The target was the bacterial toxin HicA: MPYKANEILAKLLRAGFIIRRQSGSHIVLRHEDGRQTYVAMHTKDVPTGTFNSILKQAKLTREEFDEL

The starting antibody Fv, numbered sequentially along each chain, was: VH: EVQLQQSGPELVKPGASVKMSCKASGYTSKFSRIHWNKQSHGKSLEWIGYIFLGSGFTGYNHKFKGKATLTVDKSSSTAYMDVRTLTSEDSAVYYCGRALKGYLQYWGQGTTLTVSS VL: DVLMTQTPLSLPVSLGDQASISCRSSQTFNSSYLGLLLEWYLQKPGQSPKLLIYKGSNLFSGVPDRFSGSGSGTDFTLKISRVEAEDLGVYYCFQQYSNTLTFGGGTKLEIK

Co-folded model of the target and the binder:
């Protein structure tokens, strides 16, 4: 099941990321350990490929993310 | 059904350390987190930190870095909190809570710590 | 650091009254998403806290529908439409934002 962009944002914030910058609907998130990822708030459902890229950049497994 | 059982009350002297435990029973996920919270008598709850049950990764409230250390024994599904260099200000009830899907659905019964000379 | 300011600190009511408790977050950057990170807990006398509301407005399982949560940005409200004796205790809001997780100061709901 796809995640909505606001759900992804909330989970990344619970995972210790902080919003570094927002330009329109694009949000840049950074972790103190140097990880960085991006969330576009354009749509409610985030495409699978975009979601997988977010997980890869955040270095989170799907199981870890589901529990955030 | 998930339950959290905390270790019994502690009476300790200033300057000592204490290690308290929080054992999770029932369904457990290695990806869930155990949070620790402090409540001084008559005061609000204060978040100390969390630990992932599987990986052992932690996040700390900056006020408690160096004061509290969180560890986990995955084989027994038990989280531990070590509080060092105790003073009377550390006297409190300490709660563990298990976060499933990001919010604290399950809470332990609390461990009362009394630091008295 | 983030401060969560609850008002009032003490809320005396009669049974059957409506009760309203406010919580304000000092976090202002990108505040439109803070509601998804906001929870309400009730601590009854002598008990551990219990979850009432998550994501600002979602009732946790088993919580009566006389409870409701609302708000957006930095301002959030918990309402009880008709207070019952079992609702007495201290209510805490709680916000998770990165590794800044903060309880409000609490609101004691008590009988007049």
């Amino acid at each position: 099941m796809p995640y909505k962009a606001n759900e992804i944002l909330a989970k990344l914030l619970r995972a210790g990321f902080i919003i570094r910058r927002q330009s329109g609907s694009h949000i840049v998130l950074r972790h103190e350990d140097g990880r960085q990822t991006y969330v576009a708030m354009h749509t409610k459902d985030v495409p699978t490929g975009t979601f997988n890229s977010i997980l890869k950049q955040a270095k989170l497994t799907r199981e870890e993310f589901d529990e955030l | 059904e998930v339950q959290l059982q905390q270790s019994g009350p502690e009476l300790v002297k200033p300057g000592a350390s204490v290690k308290m435990s929080c054992k999770a029973s029932g369904y457990t996920s290695k990806f869930s987190r155990i949070h620790w919270n402090k409540q001084s008598h008559g005061k609000s709850l204060e978040w100390i930190g969390y630990i992932f049950l599987g990986s052992g990764f932690t996040g700390y409230n900056h006020k408690f870095k160096g004061k509290a250390t969180l560890t986990v024994d995955k084989s027994s599904s038990t989280a531990y909190m070590d509080v060092r260099t105790l003073t009377s200000e550390d006297s409190a009830v300490y709660y563990c809570g298990r976060a499933l899907k990001g919010y604290l659905q399950y809470w332990g019964q609390g461990t009362t710590l009394t630091v008295s000379s | 650091d983030v401060l969560m300011t609850q008002t009032p600190l003490s809320l005396p009511v009669s049974l059957g009254d409506q009760a309203s408790i406010s919580c304000r977050s000092s976090q202002t950057f990108n505040s439109s998403y803070l509601g998804l990170l906001l929870e309400w807990y009730l601590q009854k006398p002598g008990q551990s806290p219990k979850l009432l509301i998550y994501k600002g407005s979602n009732l946790f399982s088993g919580v009566p529908d006389r409870f409701s949560g609302s708000g957006s940005g930095t301002d959030f409200t918990l309402k009880i439409s008709r207070v019952e004796a079992e609702d007495l205790g201290v209510y805490y809001c709680f916000q998770q934002y990165s590794n800044t997780l903060t309880f409000g100061g609490g609101t004691k709901l008590e009988i007049k």

All structures and outcomes here were computed rather than measured, and real binding may differ.

Step 1 logged VH Phe31 to Tyr and VL Leu101 to Asn, and predicted affinity improved. The phenylalanine had rested against target Glu63, Glu64 and Glu67; the tyrosine kept the first two, and its hydroxyl may have suited this polar surface. VL position 101 made no lasting contact either way. Elsewhere, VH Lys65 gained a salt bridge to target Glu32, and VH Phe52 reached target Glu64. Neither edit could be credited alone, and both entered the incumbent, the best design so far.

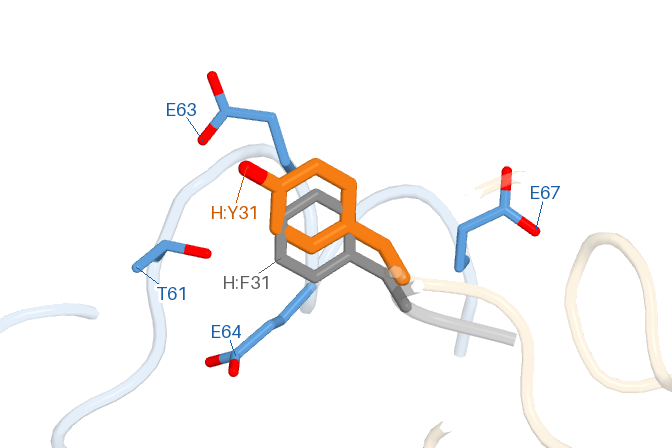
VH Phe31 to Tyr, with the old side chain gray, the new one orange, and target Thr61, Glu63, Glu64 and Glu67 blue. In every panel, a dashed line is a polar contact in that particular model; the text follows the consensus of the predictions, so the two can differ.

Once step 2 added VH Gly54 to Asp and VH Ser55 to Asn, binding was expected to increase. The serine had only grazed target Glu64, whereas the longer asparagine hydrogen-bonded to it. The aspartate also lay against Glu64, bringing like charges together. The new bond, plus contact between VH Phe52 and target Leu68, may have outweighed that repulsion. This variant became the incumbent.

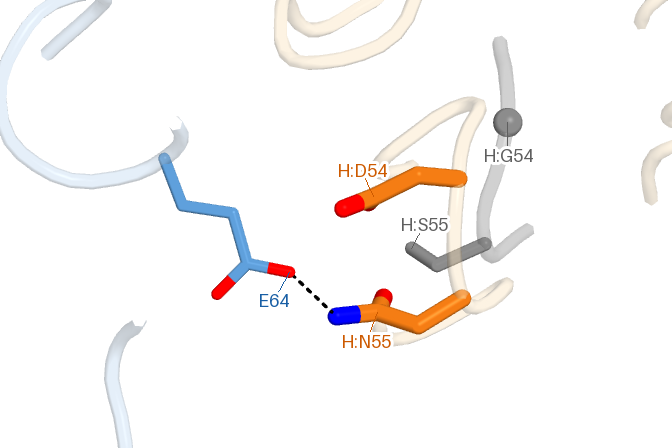
VH Gly54 to Asp and Ser55 to Asn, beside target Glu64.

In step 3, VH Ser32 to Asp and VL Leu36 to Val sharply reduced predicted binding. The leucine had covered target Asn6 and Ala10 and bonded through its backbone to Arg14; the shorter valine hardly reached them. The aspartate lost the serine's contact with target Glu67, perhaps through repulsion. The incumbent stayed.

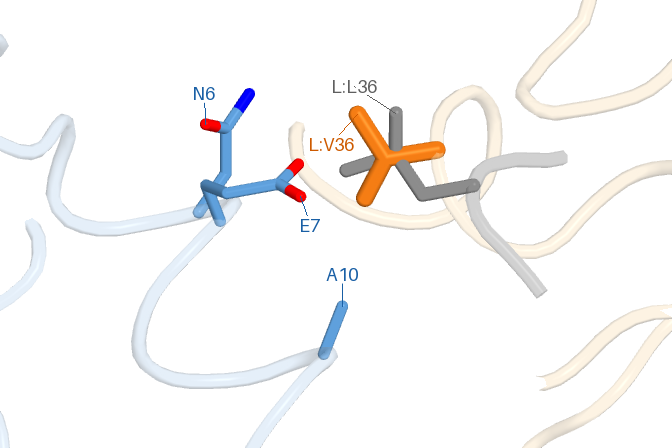
VL Leu36 to Val, near target Asn6, Glu7 and Ala10.

Step 4, VH Tyr31 to Phe with VH Phe52 to Tyr, seemed to hurt modelled binding. VH Phe31 regained target Glu67, but VH Tyr52 lost target Glu64 and only brushed Leu68. A hydroxyl may have been unwelcome beside that leucine, although the reversion could also have contributed. Neither edit was kept.

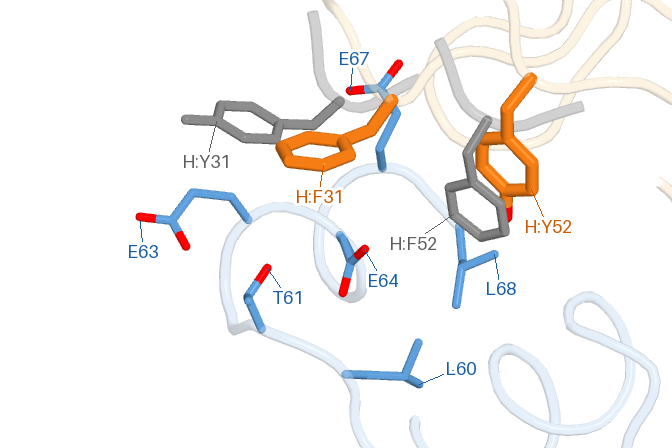
VH Tyr31 to Phe and Phe52 to Tyr, with target Leu60, Glu63, Glu64, Glu67 and Leu68.

With VH Ser32 to His and VH Tyr50 to Val, step 5 was predicted to rank far below the incumbent. The serine's contact with target Glu67 vanished, as did the tyrosine's hydrogen bond to the backbone of target Ala15, which a valine side chain cannot make. VH Arg33 also moved its bond from the target backbone at Arg14 to that at Glu67. Both edits were dropped.

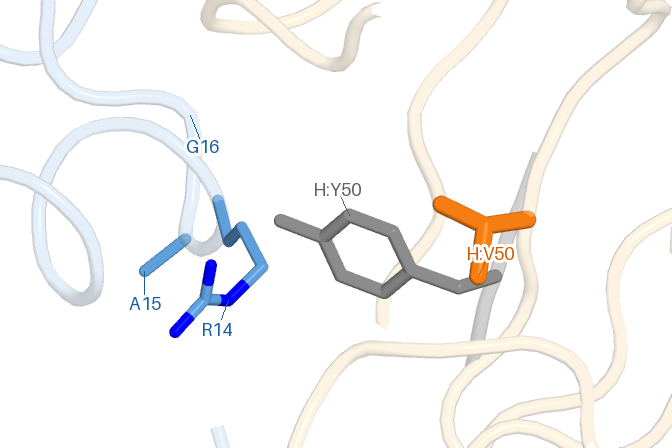
VH Tyr50 to Val, near target Arg14, Ala15 and Gly16.

Step 6 logged VL Leu37 to Val, Tyr97 to Met and Ser98 to Lys, and computed affinity worsened greatly. The serine had hydrogen-bonded to the target backbone at Leu13 and Phe17; lysine lost both bonds and merely touched Ile18. Valine fell short of target Arg14, while methionine still met Leu13. The lost bonds were one plausible cause, and the incumbent stood.

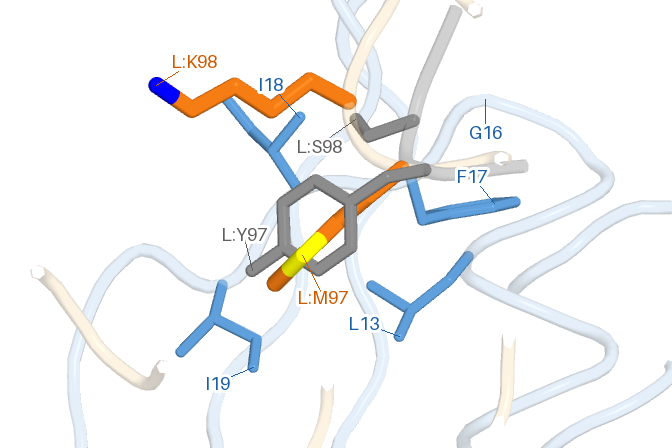
VL Ser98 to Lys and Tyr97 to Met, with target Leu13 and Gly16 through Ile19.

Once step 7 introduced VH Phe52 to Trp, VL Leu37 to Glu and VL Ser98 to Asn, binding was expected to fall steeply. Tryptophan added target Leu60, and glutamate formed a salt bridge with target Arg14. However, the leucine's nonpolar contacts with target Ala10 and Leu13 disappeared, along with the serine's hydrogen bonds. The gains apparently could not repay those losses, so nothing was retained.

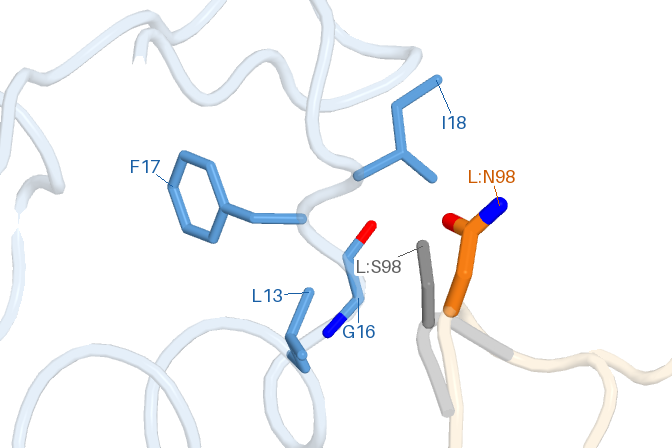
VL Ser98 to Asn, beside target Leu13, Gly16, Phe17 and Ile18.

In step 8, VH Tyr31 to Asn, VH Gly102 to Arg and VL Asn99 to Gly greatly reduced predicted binding. The variant could not be placed reliably on the target, so no contacts explained the result. The glycine had bonded backbone to backbone with target Glu67, where arginine might have been too bulky. The incumbent remained.

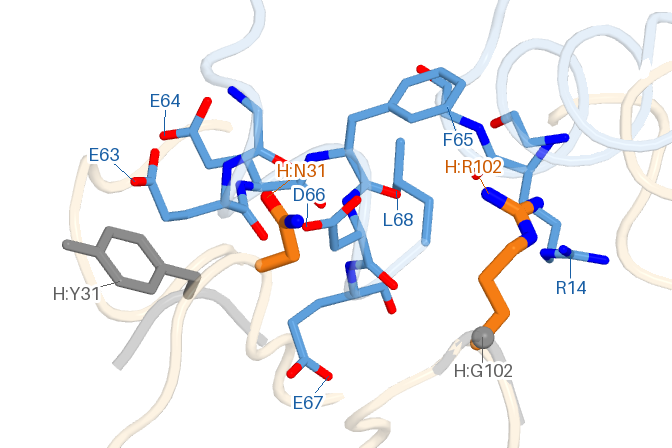
VH Tyr31 to Asn and Gly102 to Arg, laid onto the earlier pose near target Arg14 and Arg62 through Leu68.

Step 9, VH Tyr31 to Arg, VH Lys101 to Asn and VL Tyr97 to Met, seemed to hurt modelled binding badly. Arginine gained a salt bridge to target Glu63, and methionine stayed on target Leu13. Asparagine kept the backbone pairing with target Glu67 but lost a further hydrogen bond to it. These modest changes did not clearly account for the drop, and the edits were discarded.

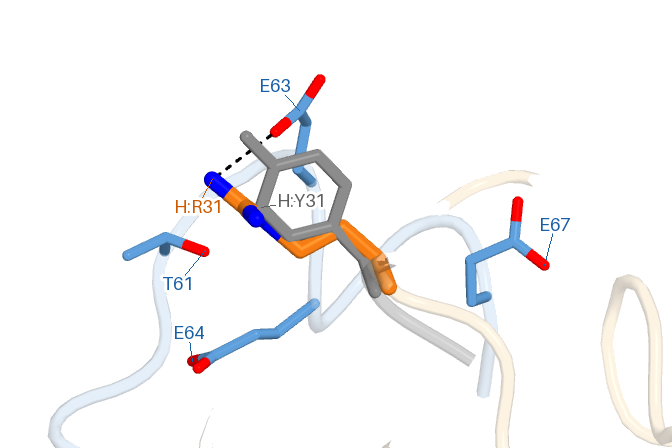
VH Tyr31 to Arg, with target Thr61, Glu63, Glu64 and Glu67.

With VH Asp54 to Gly, VH Asn55 to Ser and VL Tyr97 to Phe, step 10 was predicted to rank below the incumbent, which stayed. Undoing step 2 removed the hydrogen bond to target Glu64, and VH Phe52 left target Glu64 and Leu68. VL Phe97 still touched target Leu13, suggesting, without isolating it, that the VH reversion was responsible.

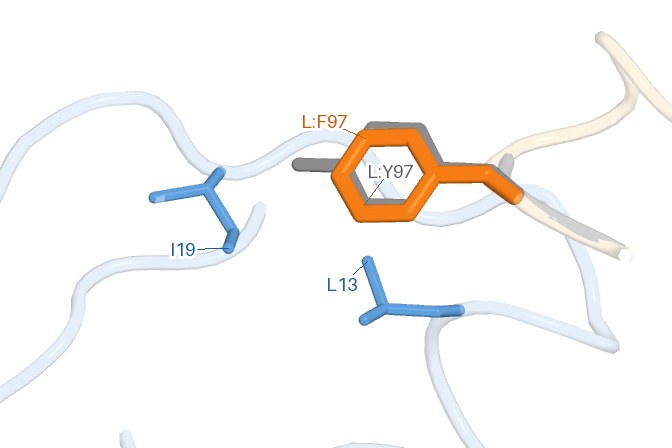
VL Tyr97 to Phe, near target Leu13 and Ile19.

Step 11 logged VL Gln96 to Arg and VL Ser98 to Asp, and predicted affinity worsened markedly. No trustworthy pose emerged, leaving only inferences from the incumbent. There, the glutamine lay against target Arg14, which could repel an arginine, and the serine bonded to target backbone, where a carboxylate might fit poorly. Neither edit survived.

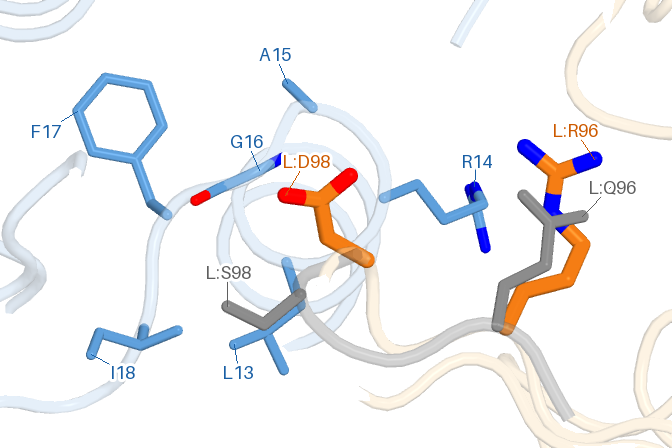
VL Ser98 to Asp and Gln96 to Arg, with target Leu13 through Ile18.

Once step 12 brought in VH Lys30 to Arg, VH Ala99 to Glu and VL Thr100 to Ser, binding was expected to decrease greatly. The contacts said little, since only VH position 99 even skimmed the target. Placing a larger, acidic side chain near target Glu67 may have been costly. The incumbent was unchanged.

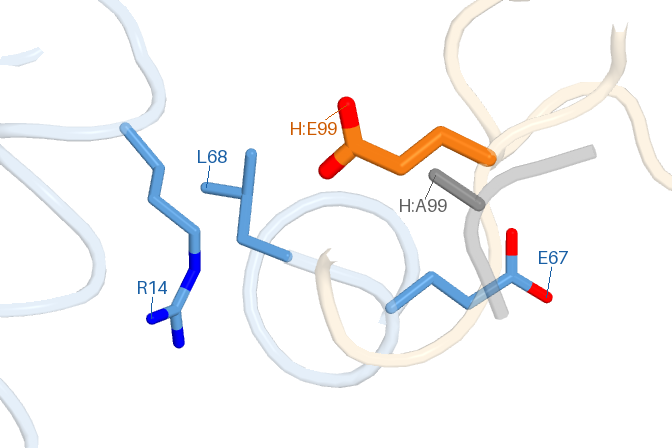
VH Ala99 to Glu, near target Arg14, Glu67 and Leu68.

In step 13, VH Leu100 to Asn, VL Tyr33 to Ile and VL Leu37 to Tyr cut predicted binding severely. The pose shifted: VL position 33 moved from target Leu9 to Asn6, VL position 37 lost target Leu13, and VH Lys101 lost its backbone pairing with target Glu67. VH position 100 remained marginal. The bulkier VL Tyr37 may have helped displace the binder, and the edits were set aside.

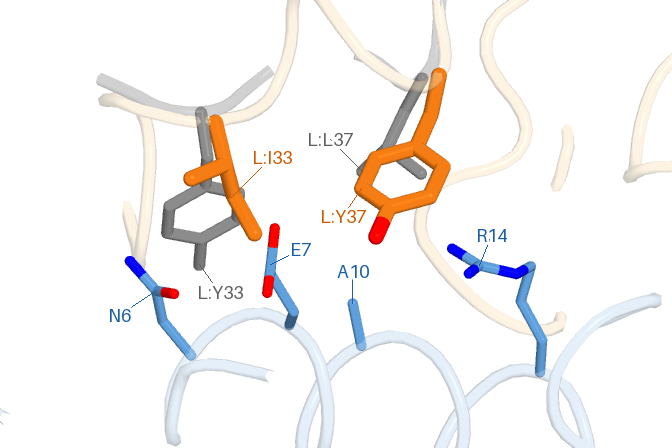
VL Leu37 to Tyr and Tyr33 to Ile, with the old binder laid onto the new pose near target Asn6, Glu7, Ala10 and Arg14.

Step 14, VH Gly102 to Ser, VL Tyr33 to Phe and VL Tyr97 to Trp, seemed to do modelled binding great harm. Yet all three gained contacts: serine with target Arg14 and Leu68, phenylalanine with target Asn6, Ala10 and Leu13, and tryptophan with target Ile19. The contacts therefore did not explain the outcome, and the incumbent held.

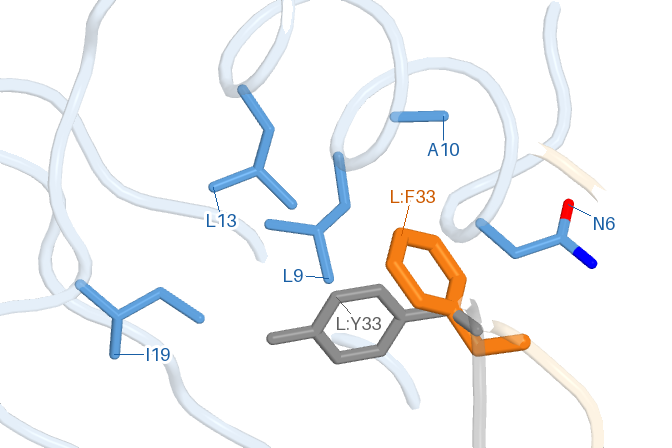
VL Tyr33 to Phe, with target Asn6, Leu9, Ala10, Leu13 and Ile19.

With VH Tyr50 to Gln, VL Phe29 to Gln and VL Thr100 to Ser, step 15 was predicted to rank above the incumbent, and replaced it. Unlike the earlier valine, VH Gln50 still hydrogen-bonded to the target backbone, now at Arg14 instead of Ala15. VH Phe52 traded target Glu64 for Leu60, plausibly a better partner for a nonpolar ring, and VH Phe57 gained target Arg35. VL Gln29 gave up target Ile19, while VL position 100 stayed out of contact. No single edit could be credited.

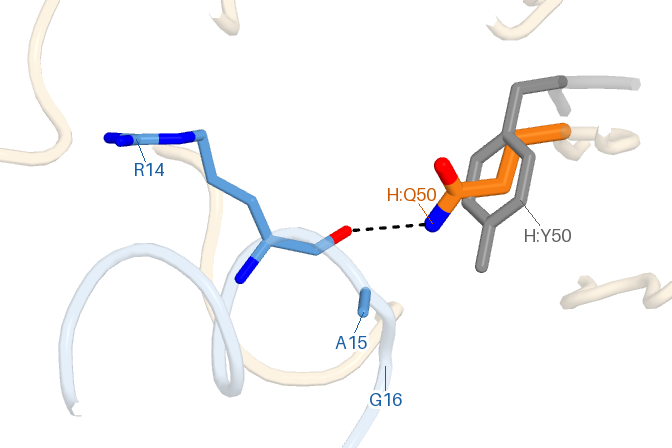
VH Tyr50 to Gln, beside target Arg14, Ala15 and Gly16.

The best design combined steps 1, 2 and 15 and was predicted, with a confidently modelled interface, to bind far better than the start: VH: EVQLQQSGPELVKPGASVKMSCKASGYTSKYSRIHWNKQSHGKSLEWIGQIFLDNGFTGYNHKFKGKATLTVDKSSSTAYMDVRTLTSEDSAVYYCGRALKGYLQYWGQGTTLTVSS VL: DVLMTQTPLSLPVSLGDQASISCRSSQTQNSSYLGLLLEWYLQKPGQSPKLLIYKGSNLFSGVPDRFSGSGSGTDFTLKISRVEAEDLGVYYCFQQYSNSNTFGGGTKLEIK

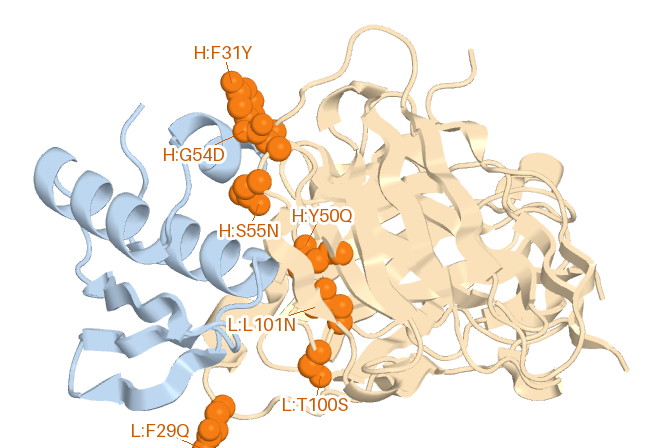
The final complex, with the target pale blue, the binder pale orange and side chains that differ from the start as orange spheres.

Because edits always came in groups, the preferences at individual positions were inferences. On the target helix bearing Ala10, Leu13 and Arg14, the predictions favored leucines at VL 36 and 37, with VL Tyr33, Gln96 and Tyr97 alongside. They favored a small hydrogen-bonding residue, VL Ser98, against the target backbone at Leu13 and Phe17, and side chains at VH 33 and 50 able to bond to it around Arg14.

Along the target's acidic helix, they favored VH Tyr31 and Ser32, the VH Asp54 and Asn55 pair at target Glu64, and backbone bonds from VH Lys101 and Gly102 to target Glu67. The nonpolar ring of VH Phe52 suited target Leu60 and Leu68. Variants that replaced those VL leucines or enlarged VL Ser98, VH Ser32, VH Ala99 or VH Gly102 all fared far worse in prediction, even when they gained salt bridges or extra contacts.